# Mutating a nanobody against an Adhaeribacter DUF5329 protein

The starting design is a 118-residue nanobody (VHH) that sits against helices and adjoining loops of its target, a DUF5329 domain-containing protein from Adhaeribacter.

Target sequence: MHKLFTFTFALLLTGWSQQVMAQQGKTGGIKPATVSARKLTEDQKIEHLINYIRGLEGATFIRNGSEYSAKAAAEHLELKRKNAGSRIKTARQFIDNLASESSMSGKKYQIRMKEGKTYFSRELLLKELERIEK

Starting nanobody: QVKLEESGGGLVQAGGSLRLSCAASGRTSSIYEVGWFRQTPGKERELVAAIDLIEDTTHYADSVKGRFTISRDNAKSTVYLQMNSLKPEDTAVYYCAALAKGDLGKYWGPGTQVTVSS

All structures and binding changes described here come from computation, not laboratory measurement. Residues are numbered sequentially along each chain, without an antibody numbering scheme.

The binder surrounds target Met104 with Glu33 of CDR1, framework residues Phe37 and Leu47, and Leu99 and Lys106 of CDR3. Binder Tyr32, Lys101 and Gly102 meet target Asn83, while binder Asp103 forms a salt bridge with target Arg87. In CDR2, Ile54, Glu55 and His59 reach target Leu79, Arg63 and Asn64, respectively. Each mutant is built on and compared with the template, meaning the best design so far.

## 1. p.Glu33Met

Binder Glu33 rests against Met104 in a target loop. At first pass, the prediction is that p.Glu33Met hurts binding. The mutant has no reliable pose, so its contacts cannot be read. Methionine might seem a natural partner for another methionine, but the glutamate's charge or polarity may matter here.

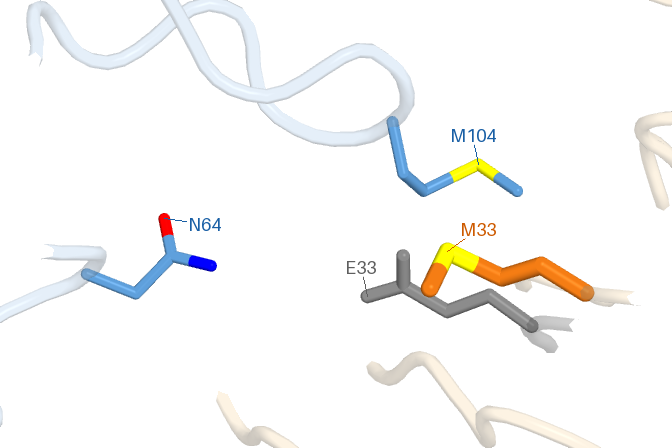
The p.Glu33Met site with target Asn64 and Met104, showing the old side chain in gray, the new one in orange and target residues in blue. Each close-up shows one of several predicted models, with close polar atoms joined by dashes; the description keeps to bonds found in a majority of the models.

## 2. p.Asp52Asn

Asp52, in the binder's CDR2, only grazes target His76. After p.Asp52Asn, the binder is predicted to hold the target far more tightly than the template does, and this mutant becomes the template. Asn52 makes no lasting contact itself, but binder Glu55 gains a hydrogen bond to target His76 and packing against Leu79. Removing a nearby negative charge may let the glutamate settle against the helix.

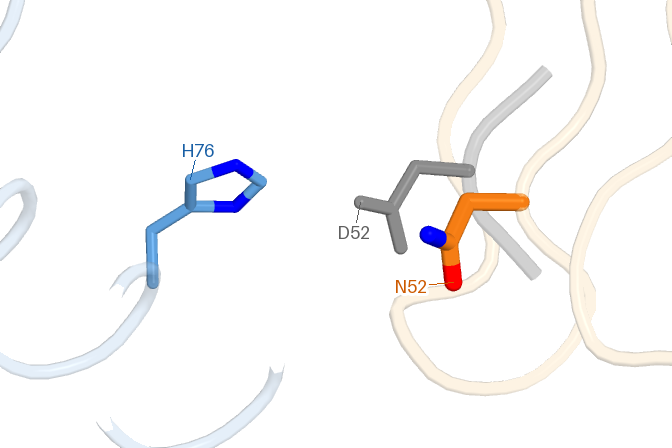
The p.Asp52Asn site beside target His76.

## 3. p.Lys101Phe

Binder Lys101 lies against Asn83 on a target helix. For the p.Lys101Phe mutant, predicted affinity falls sharply relative to the template. No dependable bound arrangement emerges. A rigid aromatic ring plausibly suits this polar spot less well than a flexible, charged chain.

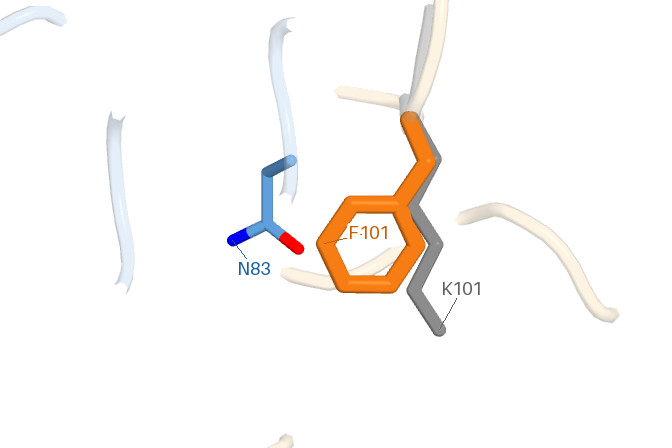
The p.Lys101Phe mutant laid onto the template's pose, with target Asn83.

## 4. p.Leu99Tyr

Leu99 of the binder's CDR3 touches target Ser103 and Met104. In the modelling, p.Leu99Tyr behaves as a severely compromised binder. Its placement on the target is uncertain, but a reasonable inference is that tyrosine is too large for the space that leucine fills.

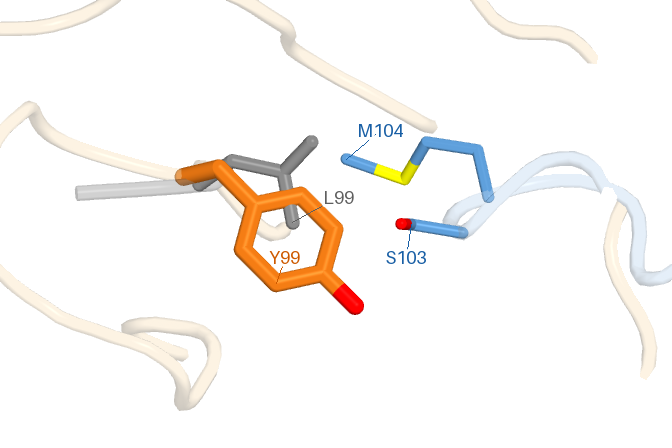
The p.Leu99Tyr site with target Ser103 and Met104.

## 5. p.Ile54Thr

Binder Ile54 makes a hydrophobic contact with target Leu79. In sum, p.Ile54Thr is a predicted improvement, and it joins Asn52 in the template. Threonine keeps the same contact, so the contacts alone do not explain the gain. A smaller, more polar side chain may better suit a site that also lies near target Asn83.

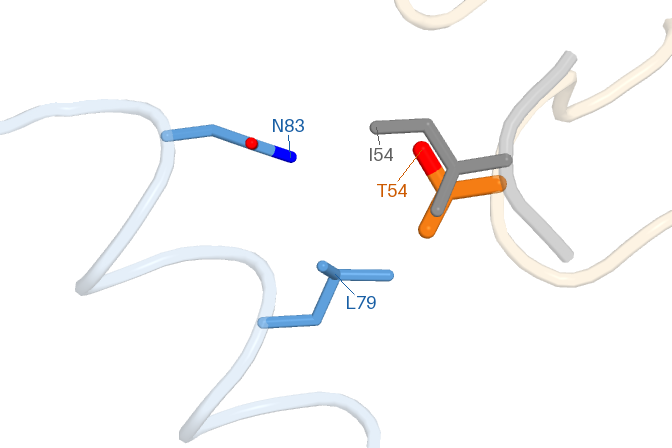
The p.Ile54Thr site with target Leu79 and Asn83.

## 6. p.Ala97Glu

Ala97, at the base of the binder's CDR3, is in marginal contact with target Met104. A first computed look suggests that p.Ala97Glu hurts binding badly. The mutant cannot be placed with confidence. A longer, charged side chain probably crowds the residues around the methionine or disturbs the base of the loop.

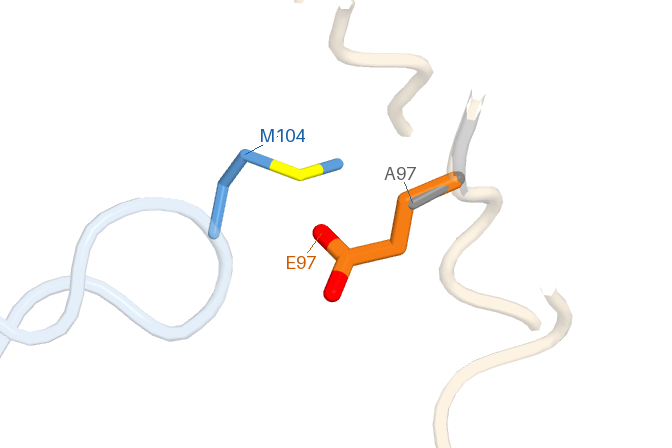
The p.Ala97Glu mutant superimposed on the template's pose, with target Met104.

## 7. p.Asp56Gly + p.Lys101Arg

Binder Asp56 has no persistent target partner, while Lys101 leans on target Asn83. With both mutations, the binder is expected to hold on more loosely than the template does. Gly56 likewise has no steady partner and Arg101 still meets Asn83, but binder Glu55 loses its packing against target Leu79. Glycine may loosen CDR2, although the effects of the two mutations cannot be separated.

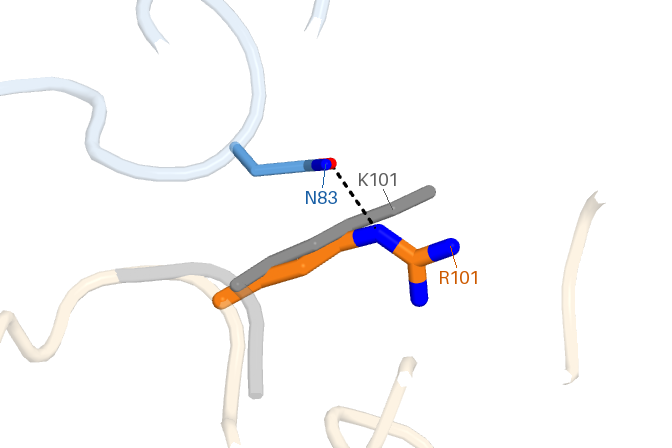
The p.Lys101Arg site with target Asn83.

## 8. p.Tyr32Gln + p.His59Tyr

Binder Tyr32 lies against target Asn83, and binder His59 against target Asn64. For this double mutant, computed affinity drops far below that of the template. Gln32 keeps the Asn83 contact and adds a hydrogen bond, while Tyr59 trades Asn64 for packing and a hydrogen bond with target Lys107. Elsewhere, packing is lost between binder Glu55 and target Leu79, and between binder Leu104 and target Asn97. The new hydrogen bonds apparently fail to repay these losses.

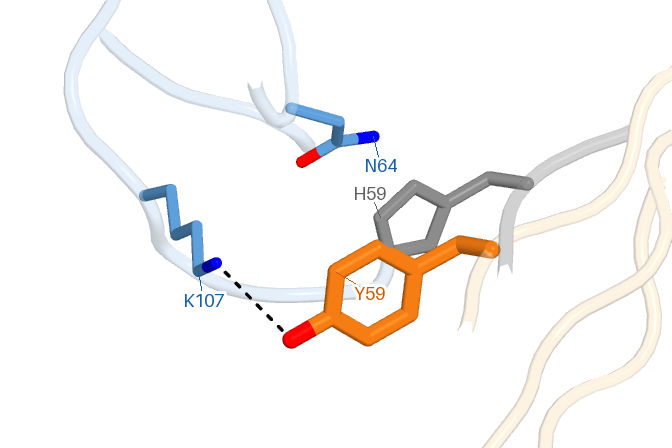
The p.His59Tyr site with target Asn64 and Lys107.

## 9. p.Tyr32Arg

Here binder Tyr32, which touches target Asn83, changes alone. The p.Tyr32Arg mutant is modelled as a much weaker binder. Arginine packs against Asn83 and hydrogen-bonds to it, yet binder Leu104 loses its hold on target Ile88 and Asn97. Both mutants lacking Tyr32 give up Leu104 packing, which suggests that the aromatic ring helps position CDR3.

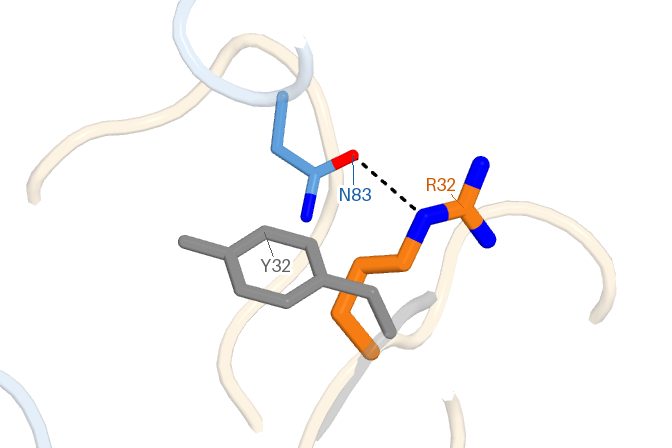
The p.Tyr32Arg site beside target Asn83.

## 10. p.Leu53Phe + p.Thr54Asp

In the binder's CDR2, Leu53 makes no consistent target contact, and Thr54 touches target Leu79. The predicted verdict on the pair is an improvement, and both mutations enter the template. Asp54 stays against Leu79 and adds a hydrogen bond to target Asn83, whereas Phe53 finds no regular partner. That bond is a plausible source of the gain, but phenylalanine could also contribute by shaping the loop.

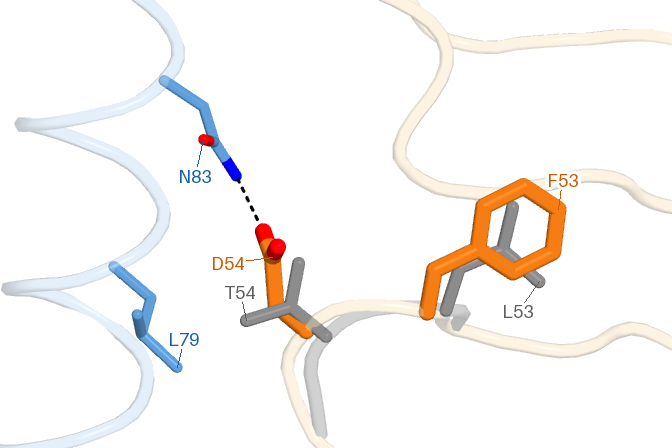
The p.Leu53Phe + p.Thr54Asp sites with target Leu79 and Asn83.

## 11. p.Asp54Asn

Binder Asp54 now touches target Leu79 and hydrogen-bonds to Asn83. On a quick reading of the prediction, p.Asp54Asn seems binding-neutral, and the template keeps aspartate. Asparagine retains the hydrogen bond without the Leu79 contact. This suggests that a short polar partner for Asn83 matters more here than negative charge.

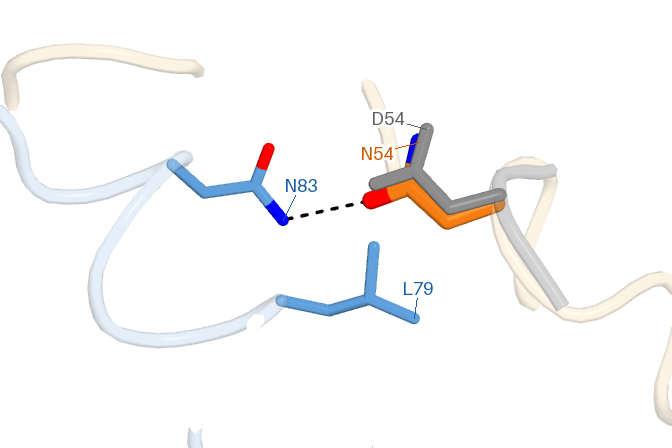
The p.Asp54Asn site with target Leu79 and Asn83.

## 12. p.Glu55Ile

Binder Glu55 forms a salt bridge with target Arg63, hydrogen-bonds to His76 and lies along Leu79. After p.Glu55Ile, the modelled grip on the target is looser than the template's. Isoleucine merely brushes Leu79. The likely cost is the missing carboxylate, whose polar interactions a hydrocarbon side chain cannot replace.

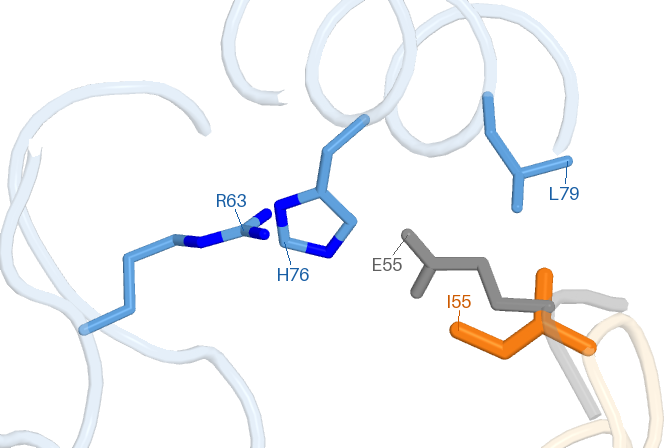
The p.Glu55Ile site with target Arg63, His76 and Leu79.

## 13. p.Glu33Val + p.Lys101Leu

Binder Glu33 and Lys101 contact target Met104 and Asn83, respectively. For the mutant with valine and leucine in their places, predicted affinity falls steeply against the template. There is no trustworthy pose to interpret, and neither mutation can be singled out. The result does agree with mutants 1 and 3, where a hydrophobic replacement at either position is unfavorable.

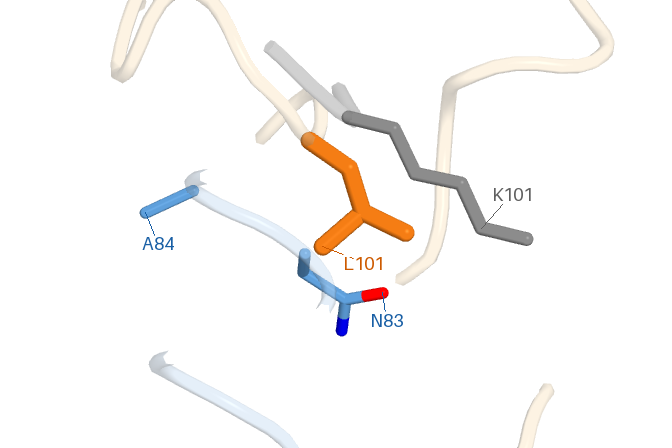
The p.Lys101Leu site, with the mutant laid onto the template's pose, near target Asn83 and Ala84.

## 14. p.Leu99Trp

Binder Leu99 still sits against target Ser103 and Met104. The p.Leu99Trp mutant behaves in the computation as a greatly impaired binder. As with tyrosine, no convincing pose results. Two aromatic replacements with the same outcome suggest a limit on size or shape beside this target loop.

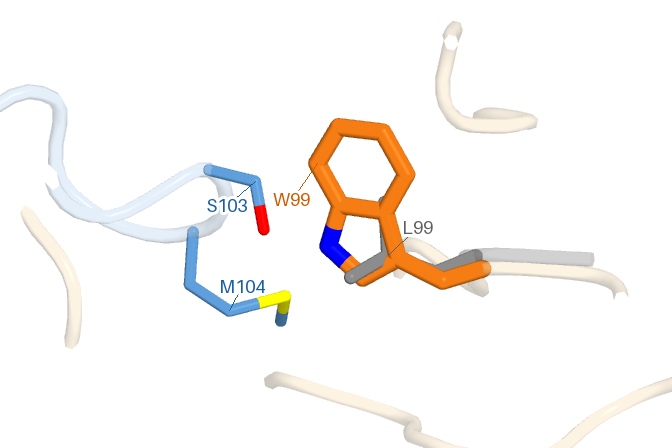
The p.Leu99Trp site with target Ser103 and Met104.

## 15. p.Asp54Pro

Proline replaces binder Asp54, which engages target Leu79 and Asn83. In summary, p.Asp54Pro is a large predicted setback. Pro54 makes no stable target contact, and neighboring Glu55 loses both its hydrogen bond to target His76 and its packing against Leu79. Proline restricts the backbone and lacks an amide hydrogen, so it probably reshapes this part of CDR2.

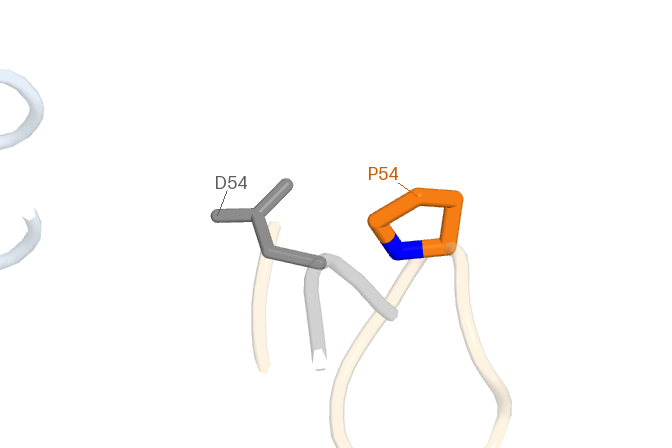
The p.Asp54Pro site, with the template laid onto the mutant's pose and no target residue close enough to draw.

## 16. p.Asp54Ile + p.Lys101Arg

Binder Asp54 and Lys101 both meet target Asn83, and Asp54 also touches Leu79. At a glance, the prediction is that this pair hurts binding severely. Ile54 keeps the Leu79 contact and Arg101 the Asn83 contact, but the hydrogen bond from position 54 disappears. That loss fits the apparent preference for a polar residue there, though Arg101, never tested alone, may share responsibility.

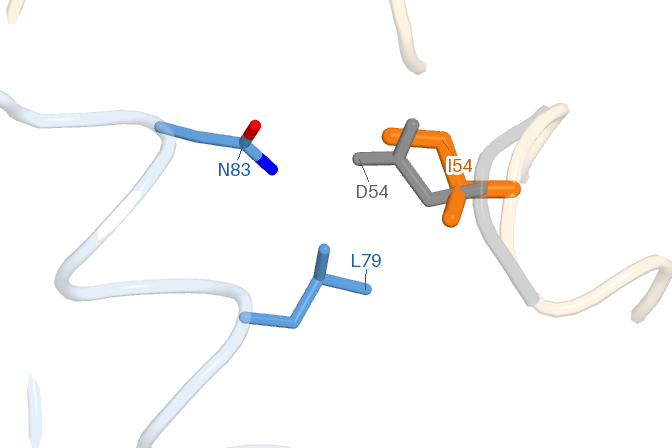
The p.Asp54Ile site with target Leu79 and Asn83.

## The final design and what the target wants

The best design is mutant 10, which carries p.Asp52Asn + p.Leu53Phe + p.Ile54Asp relative to the start. Its interface is modelled with confidence, and its predicted binding is far better than that of the starting nanobody.

Final sequence: QVKLEESGGGLVQAGGSLRLSCAASGRTSSIYEVGWFRQTPGKERELVAAINFDEDTTHYADSVKGRFTISRDNAKSTVYLQMNSLKPEDTAVYYCAALAKGDLGKYWGPGTQVTVSS

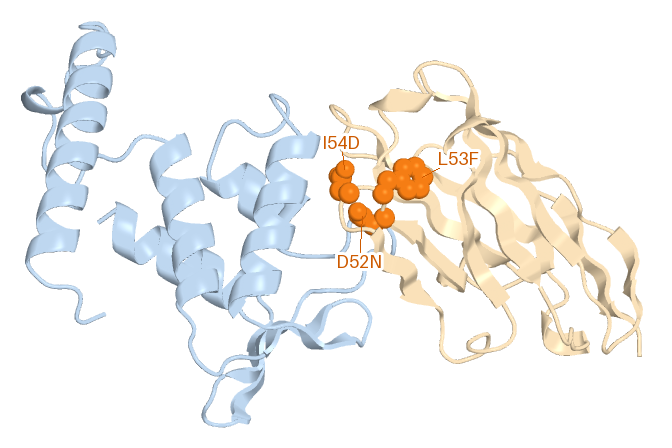
The whole final complex, with the target in pale blue, the binder in pale orange and the side chains that differ from the start as orange spheres.

The predictions favor keeping the enclosure of target Met104 by binder Glu33, Phe37, Leu47, Leu99 and Lys106. Of the residues tried in that region, they prefer glutamate at 33, small alanine at 97 and aliphatic leucine at 99. Beside target Asn83, they favor the binder's aromatic Tyr32 and flexible Lys101. Binder Gly102, Asp103 and Leu104 hold target Arg87 through a backbone hydrogen bond, a salt bridge and packing, although no mutant tests these positions.

In CDR2, the predictions favor neutral asparagine at 52, a short polar residue at 54 that can hydrogen-bond to target Asn83, and glutamate at 55 to link target Arg63, His76 and Leu79. They disfavor hydrophobic replacements at binder positions 33, 55 and 101, large rings at 99, glutamate at 97 and proline at 54. They also caution against accepting a new hydrogen bond at the expense of packing elsewhere in the interface.